Scientist: The target is the HTH-type transcriptional regulator TtuA: MSDLGQPTLDQLRVFLSVVETGSFAAAARKLNRATSVISYTIANLESQLGVTLFDRQTTKKPSLTVEGKTVLAEARTVANGIDNLRAKVRSMLAGVEPEVHLVLDVMLPASRVTDALKAFRESFPSVALRLNVEALGAVTQLVLDGTAMIGVSGPLDANVSGIERIGIGSVELIPVASPSHPLSIGSHAPGAARDHTQLVLTDRSILTAGQDFAVVATHTWRLADLGAKHMLIKEGIGWGNMPEPMVRDDLDSGRLVRLTLPDCEGGIYKFQAIYRTDTPPGPATSFLIEHFRAQTKD

The starting minibinder is: MSEEKRFLRRQIKAYIFAALYYLRRILKESKSKENLEFREEELKAIKKFYEEFKSGNLDEVSLRAYLREMRKMFYRLFDYYKELRR

Predicted starting complex, target first:
């Protein structure tokens, strides 16, 4: 029972290669070995395990036996473990961060996030990623307390010390409401928006407590969730300033209307990459910062 | 091109991109003659490196050597930046 042969990593890799390529000859070419060596290696693996992995009665292409399918699943787990080990060793030898903790402002357009993370995954597959999405001052708080290595923050008080800041573009905030909202219909005198409930995104951090961004109405509903704000605006509960990319489809379809108000035109929401001054970014983190910066250049 | 060559080429490009970050940061710290000359010398080296790399004819051994050199270039910039920040 416990005396079954010990398969080697090489035998398992040869087995996986035959499955992946669909033939012994193709596996041989991939591994730069003679086809006879591939066959011999599989036969030895079968002997050591005491099972037949491939059905030899299908002469043109190898097909897995029932036992072969079970062994395949387990062989993939072993191969993944070795690949992960090798990736971690390469990361250590390369002098690259083993992990990057990234916190993002919720206002950052999704396309910028996904583009950067796809590029990161392709370029630094051995570097683990932890991602948080936060509002306003919570981004900077996580960077300052060391939870996150790097943040993409929105506007913040310039007096926060111990942070390096790199401008990485902006997003337009535009006032929007449902098409049935009173502000969506006709023209309006200055001050009209003050008489209608404004939905305002707030955060729970100490750094931005009591600070308001682009708030003009005398009655506000303050929300901690940008998605909830978006949904309530679409349902006609109130109006609010939203990142243009987030509401673009709603505007195009007529589900939302951009408000034309003489004294309320939204604003520019600037983003910056931030990190603690005492912890300069390594290669993977520097890549991310430069990627975000490059997204904003023509 | 093999999957390993494609991976090595992406790695080299990523390190070039990371190095560009520090080239910008060095100028932001100071536009002294020393910093301007250092940046221009390093940028010239990186541009020459990139033109050679773009060929697509490099074998796996050469690509690994190129990755090692780009890593050295990155840490030369990183160390220079750290000294400026002391």
């Amino acid at each position: 029972m416990s005396d079954l042969g010990q398969p080697t990593l090489d035998q398992l890799r040869v087995f996986l290669s035959v499955v992946e390529t669909g033939s012994f000859a193709a596996a041989a070419r991939k591994l730069n070995r003679a086809t006879s060596v591939i066959s011999y290696t599989i036969a030895n693996l079968e002997s050591q395990l005491g099972v037949t992995l491939f059905d030899r009665q299908t002469t043109k292409k190898p097909s897995l036996t029932v036992e072969g399918k079970t062994v395949l699943a387990e062989a993939r787990t072993v191969a993944n473990g070795i690949d992960n080990l090798r990736a971690k060793v390469r990361s250590m030898l390369a002098g690259v961060e083993p992990e990057v903790h990234l916190v993002l402002d919720v206002m950052l357009p999704a396309s910028r996030v996904t583009d950067a993370l796809k590029a990161f995954r392709e370029s630094f597959p051995s570097v683990a990623l932890r991602l948080n999405v936060e509002a306003l001052g919570a981004v900077t708080q996580l960077v300052l307390d060391g939870t996150a290595m790097i943040g993409v923050s929105g506007p913040l008080d310039a007096n926060v010390s111990g942070i390096e800041r790199i401008g990485i573009g902006s997003v337009e905030l535009i006032p929007v409401a449902s098409p049935s909202h009173p502000l969506s219909i006709g023209s309006h005198a200055p001050g009209a928006a003050r008489d209608h409930t404004q939905l305002v995104l707030t955060d729970r951090s100490i750094l931005t407590a009591g600070q308001d961004f682009a708030v003009v109405a005398t009655h506000t509903w303050r929300l901690a969730d940008l998605g909830a704000k978006h949904m309530l605006i679409k349902e006609g509960i109130g109006w609010g300033n939203m990142p243009e990319p987030m509401v673009r489809d709603d505007l195009d379809s007529g589900r939302l209307v951009r408000l034309t108000l003489p004294d309320c035109e939204g604003g520019i929401y600037k983003f910056q990459a931030i990190y603690r001054t005492d912890t300069p970014p390594g290669p993977a983190t520097s890549f991310l910062i430069e990627h975000f910066r490059a997204q904003t250049k023509d | 091109m093999s999957e390993e060559k494609r991976f090595l080429r992406r790695q080299i490009k990523a390190y070039i991109f990371a190095a560009l970050y520090y080239l910008r940061r060095i100028l932001k710290e100071s536009k002294s003659k020393e910093n301007l000359e250092f940046r221009e010398e390093e940028l010239k080296a990186i541009k020459k490196f990139y033109e050679e790399f773009k060929s697509g004819n490099l074998d796996e051994v050469s690509l690994r050597a190129y990755l090692r050199e780009m890593r050295k270039m990155f840490y030369r910039l990183f160390d220079y930046y750290k000294e400026l920040r002391r």

Every structure and binding outcome here comes from computation rather than measurement.

The first trial is F7K/Y15W/F78R. Binder F7 rests on target P125, Y15 on target P283 and F78 on target P280. What happens?

Colleague: Predicted binding is far weaker, with no reliable placement for the binder. Two rings that covered prolines become charged and a third grows, so any of the edits could be responsible.

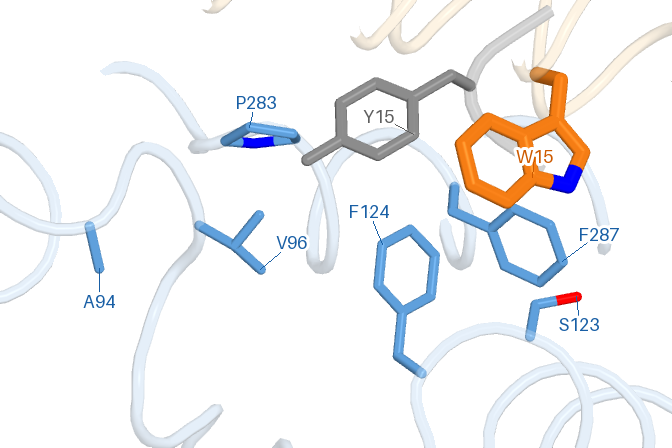
Y15W near target F124, P283 and F287, with the old side chain gray, the new one orange and target residues blue. In every panel, a dashed line is a polar contact in that particular model; a bond that most other predictions lack is treated as absent in the text.

Scientist: What about A18M/R71Y? Binder A18 sits against target P283, S286 and F287, while R71 grazes target A94.

Colleague: The pair is predicted to be strongly deleterious, leaving the binding mode uncertain. Methionine may not fit where alanine did, though R71Y could also contribute.

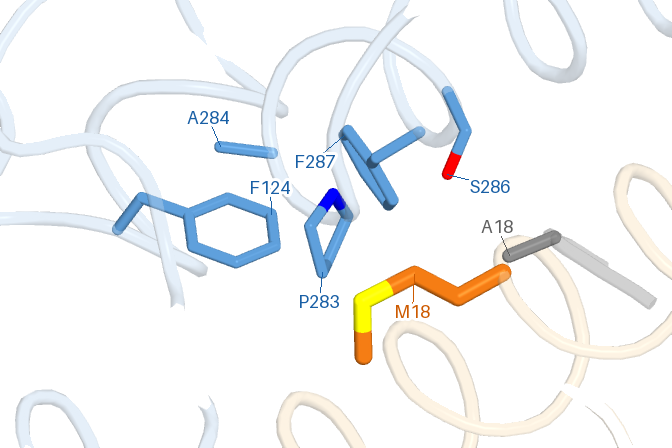
A18M beside target P283, S286 and F287.

Scientist: In R10K/R25Y, binder R10 starts out hydrogen-bonded to the backbone of target E122, and R25 forms a salt bridge with target E164.

Colleague: Predicted affinity decreases sharply, and no trustworthy pose emerges. Tyrosine cannot supply the salt bridge and lysine offers different hydrogen-bond geometry, but their effects are not separated.

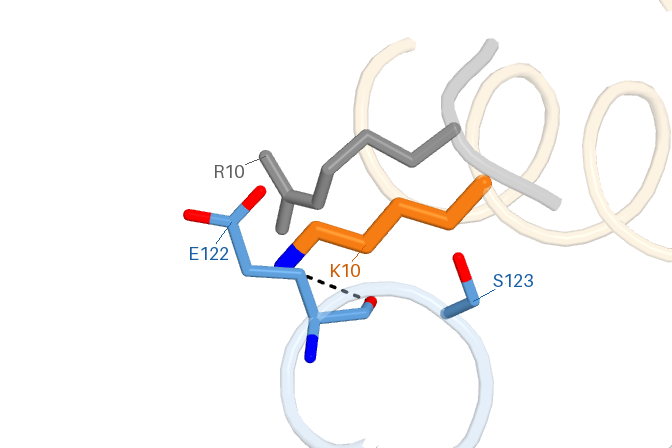
R10K with target E122 and S123.

Scientist: And F7K alone, replacing the ring that lies on target P125?

Colleague: It is predicted to destabilize the complex severely, again without a dependable pose. This edit could account for the first trial's result by itself. The site probably suits a nonpolar ring better than a flexible, charged chain.

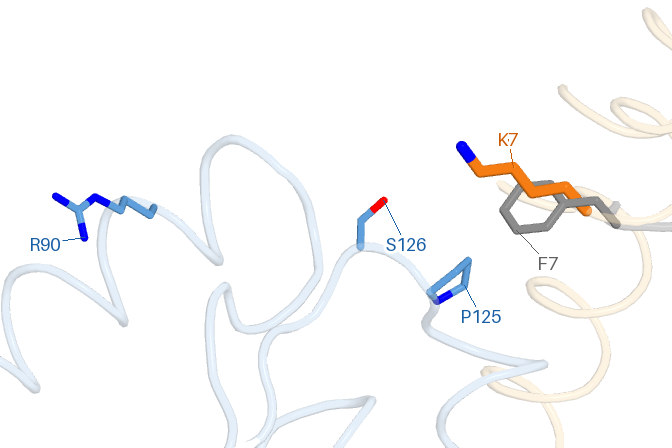
F7K near target R90, P125 and S126.

Scientist: Next is Y21E/R25D/F74V. Binder Y21 touches target I166, Y275, P281, S286 and I289, hydrogen-bonding to Y275. R25 pairs with target E164, and F74 covers target G282 and P283.

Colleague: The modelled interface deteriorates drastically, leaving no credible arrangement. Plausible causes include a charge in a largely hydrophobic patch, an acid facing target E164 and reduced coverage of target P283.

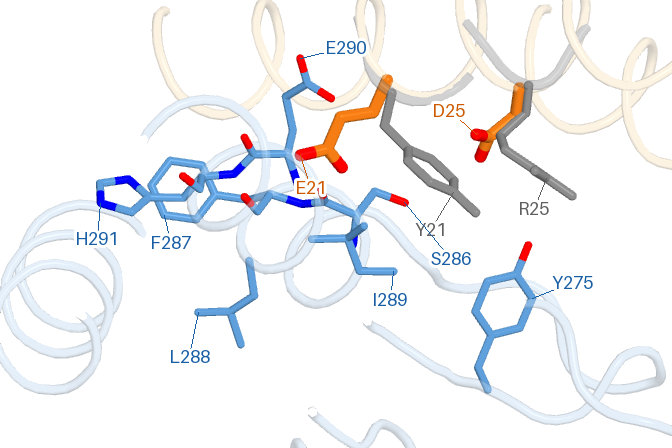
Y21E and R25D laid onto the earlier pose, with target Y275, S286, I289 and E290.

Scientist: How about A18S/R24L/Y81F? Binder A18 meets target P283, S286 and F287. R24 bridges to target E290 near the like-charged R293, and Y81 lies on target P280.

Colleague: Predicted binding is much weaker, and the pose is unresolved. Losing the salt bridge might matter, but no edit can be singled out.

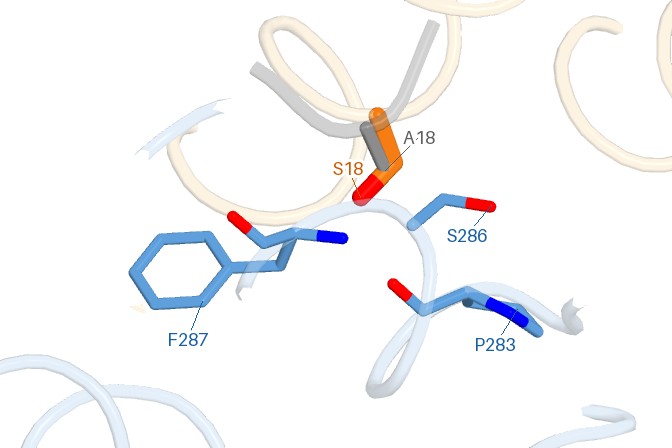
A18S laid onto the earlier pose, beside target P283, S286 and F287.

Scientist: Y21L replaces the tyrosine that hydrogen-bonds to target Y275 and touches I166, P281, S286 and I289. How does it fare?

Colleague: Predicted affinity increases, making this the current lead. Leucine retains target S286 and I289. Binder Q11 and R25 gain hydrogen bonds to the backbones of target S123 and R165, respectively, and binder Y22 reaches target P280. A smaller hydrophobic side chain may let the helix settle better in this design.

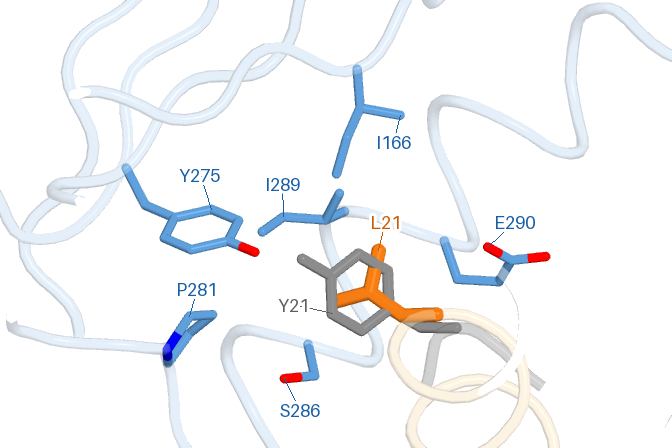
Y21L among target I166, Y275, P281, S286 and I289.

Scientist: On that lead comes A14S/Y15L/L20W. Binder A14 contacts target F124 and F287, Y15 contacts target P283, and L20 contacts target E290.

Colleague: Together they are predicted to be highly deleterious, with no convincing docked structure. A hydroxyl against the target phenylalanines, a lost ring or tryptophan's bulk could each interfere.

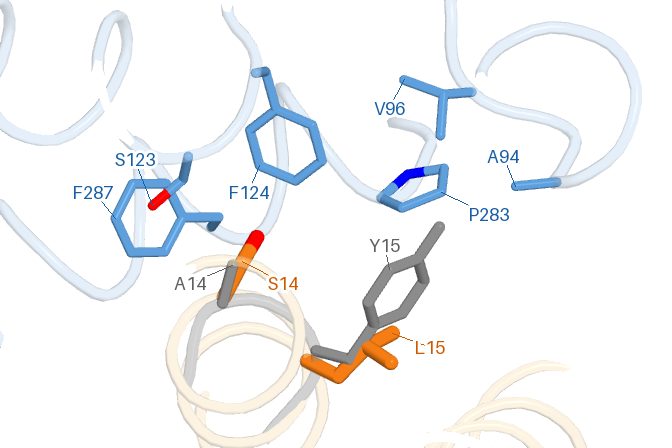
A14S and Y15L laid onto the earlier pose, near target F124, P283 and F287.

Scientist: What does Y81F do alone? In the current lead, binder Y81 lies on target P280 and hydrogen-bonds to target Y275.

Colleague: Predicted binding is weaker. The ring keeps P280, but the hydrogen bond disappears and the pose shifts. Despite gains elsewhere, binder F7 leaves target P125 and binder F17 leaves target H291. The hydroxyl may help hold this lead in position.

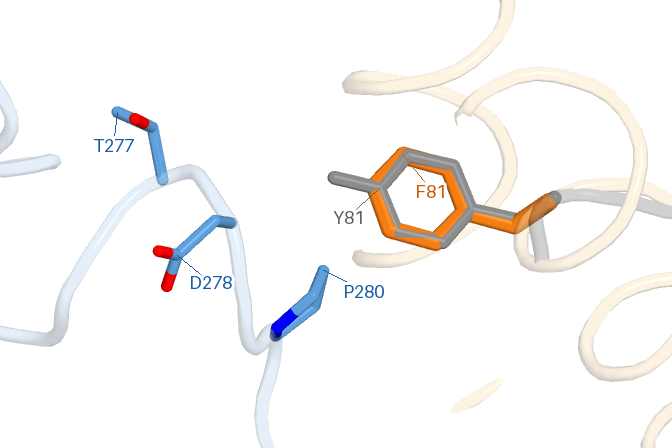
Y81F near target T277, D278 and P280, with the old binder laid onto the new pose.

Scientist: And A18S alone, where the binder alanine now touches target P283 and S286?

Colleague: It is predicted to be neutral, so the lead stays. In a shifted pose, serine touches target G282 and P283 and hydrogen-bonds to the backbone of P281. It is probably small enough to fit, with gained and lost contacts roughly balancing.

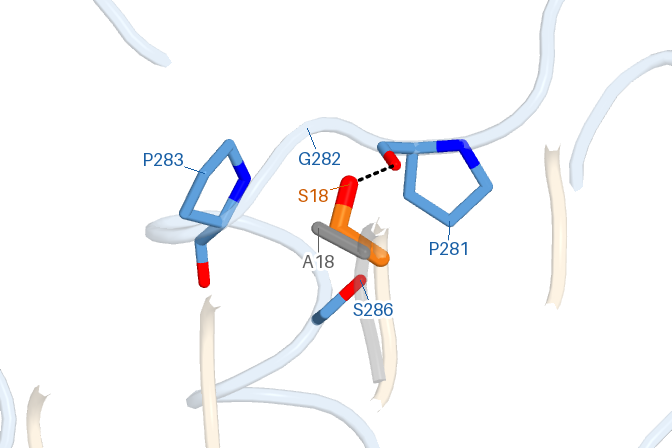
A18S with target P281, G282 and P283, the old binder laid onto the new pose.

Scientist: Then there is E3K/Y75L/Y81F. Binder E3 has no consistent partner. Y75 touches target P283 and hydrogen-bonds to the backbones of A94 and G95, while Y81 engages target Y275 and P280.

Colleague: The modelled interface improves, and all three edits enter the current lead. K3 still lacks a partner, L75 only brushes target L93, A94 and G95, and F81 rests on target D278 and P280. The pose shifts, giving binder R10 a salt bridge with target E122 and contact with F287. Since Y81F alone was unfavorable, its companions probably enable a different fit, though neither can be credited individually.

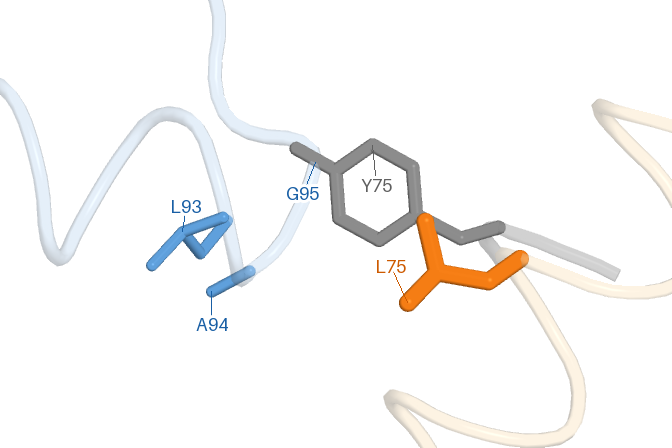
Y75L near target L93, A94 and G95, with the old binder laid onto the new pose.

Scientist: What follows from F17V/E29R? Binder F17 spans target S286, I289, E290 and R293, and E29 skims target T277.

Colleague: Predicted affinity decreases greatly. V17 keeps only S286 and E290, and R29 finds no stable partner. Binder R85 loses target D278, although binder K13 gains a salt bridge with target E290. Reduced coverage of the target helix is a likely cause, but F17V is not tested alone.

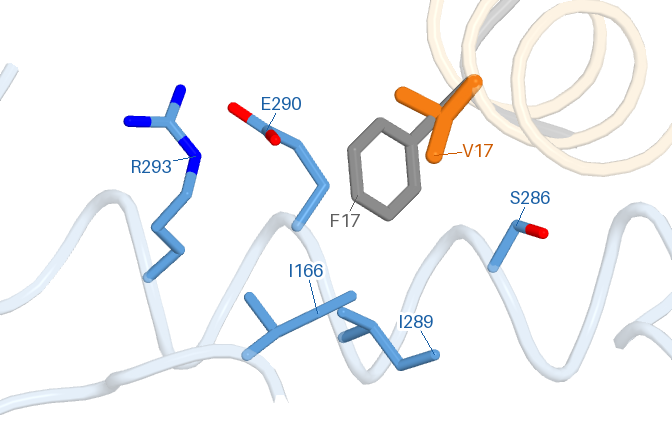
F17V facing target S286, I289, E290 and R293.

Scientist: Consider R10N/A14G. Binder R10 pairs with target E122 and touches S123 and F287, while A14 sits on target F124 and F287.

Colleague: These edits are predicted to stabilize the complex, and both join the current lead. N10 gives up the salt bridge but hydrogen-bonds to target S123 and keeps F287. G14 makes only glancing contacts, and binder F7 regains target P125. Smaller residues may allow a closer approach, though each edit's share is unknown.

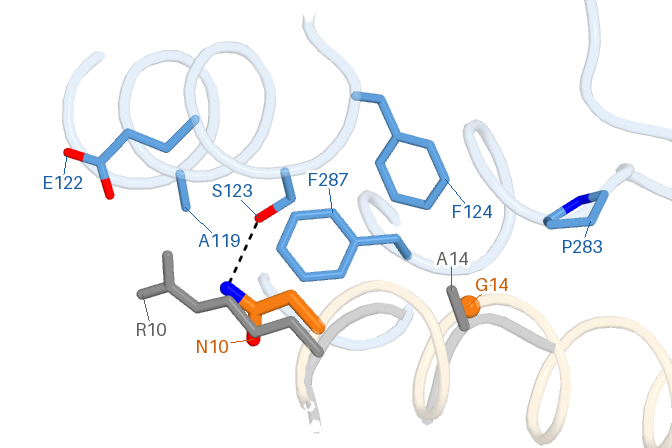
R10N and A14G near target E122, S123, F124 and F287.

Scientist: How about N10G/L21Y? Binder N10 engages target S123 and F287, and L21 now touches target Y275 and P281.

Colleague: Predicted binding is essentially unchanged, and the lead stands. G10 loses the hydrogen bond, while Y21 reaches target I166, P281, S286 and I289. The effects may cancel, or both may be small, so leucine's earlier advantage need not hold in every setting.

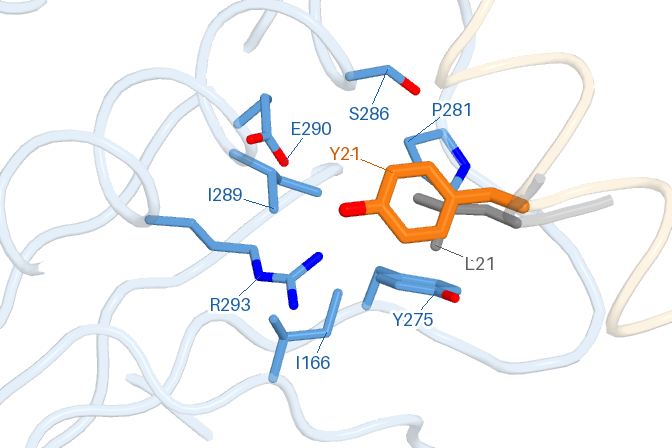
L21Y among target I166, Y275, P281, S286 and I289.

Scientist: And N10D, at the asparagine that hydrogen-bonds to target S123 and touches F287?

Colleague: The edit is predicted to be neutral and is not kept. Aspartate preserves those contacts, suggesting that its similar shape matters more here than its charge.

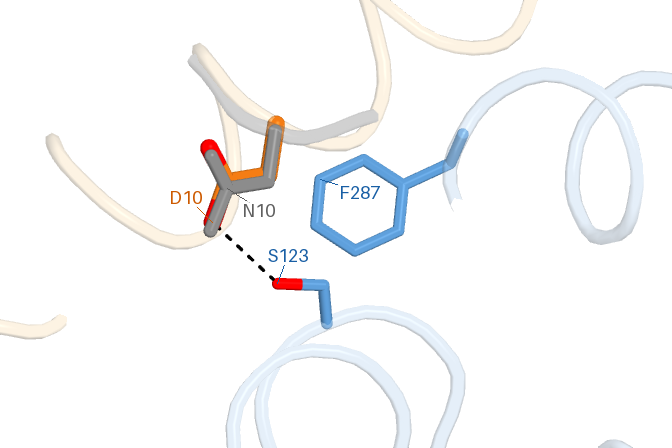
N10D with target S123 and F287.

Scientist: In A18V/K28Q/Y50F, binder A18 starts against target G282 and P283, K28 pairs with target E164, and Y50 hydrogen-bonds to target E290.

Colleague: The modelled interface deteriorates badly, and the binder cannot be placed with confidence. Valine may crowd the target loop, but the other edits remove a salt bridge and a hydrogen-bonding hydroxyl, so the cause is ambiguous.

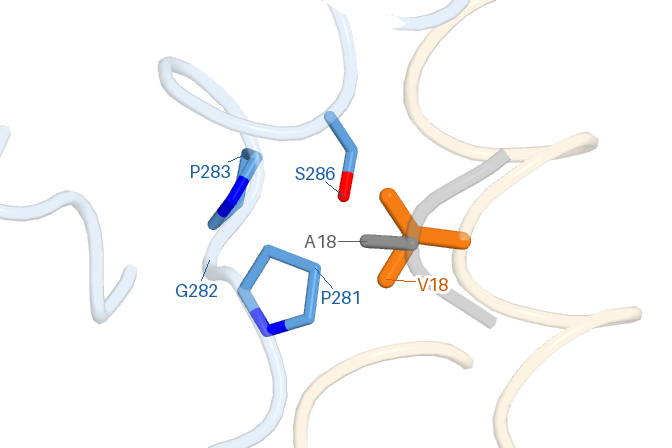
A18V beside target P281, G282 and P283.

Scientist: What about F17Y/A18V/R71K? Binder F17 covers target I166, S286, I289 and E290, A18 meets target G282 and P283, and R71 leans on target A94.

Colleague: Predicted binding is far weaker, without a reliable pose. Every variant with valine or methionine at position 18 fares badly, which suggests limited room, although each also carries other edits.

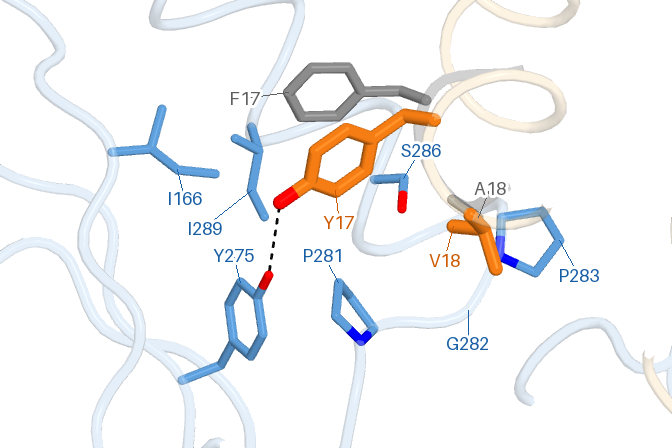
F17Y and A18V near target I166, G282, P283, S286 and I289.

Scientist: Which design comes out best overall?

Colleague: The one carrying E3K/R10N/A14G/Y21L/Y75L/Y81F. Its interface is confidently modelled, and its predicted binding is far stronger than the starting design's: MSKEKRFLRNQIKGYIFAALLYLRRILKESKSKENLEFREEELKAIKKFYEEFKSGNLDEVSLRAYLREMRKMFLRLFDYFKELRR

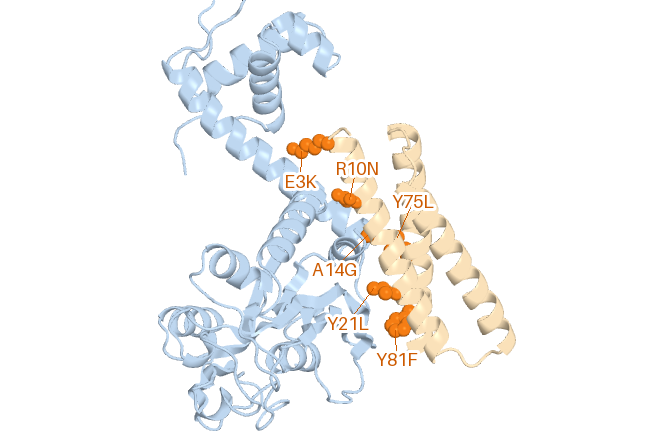
The final complex, with the target pale blue, the binder pale orange and side chains differing from the start as orange spheres.

Scientist: So what does this target want from a binder?

Colleague: The predictions favor nonpolar coverage along the binder's first helix: F7 on target P125, F17 on target I166 and I289, and leucine or tyrosine at 21 near target P281. Aromatic binder residues Y15 and F74 cover target P283, while Y22 and F81 cover target P280.

Between these, the predictions favor small residues: glycine at binder position 14, and alanine or serine at 18. Asparagine or aspartate at 10 can hydrogen-bond to target S123. Around the edges, binder R24, R25 and K28 meet target E164, binder R6 meets target E122, and binder Y50 hydrogen-bonds to target E290.

The clearest thing to avoid is lysine at binder position 7. Combined edits also argue, less directly, against bulk at 18, shrinking F17 and removing positive charges facing target E164. Whether position 81 is better with a hydroxyl appears to depend on the rest of the binder.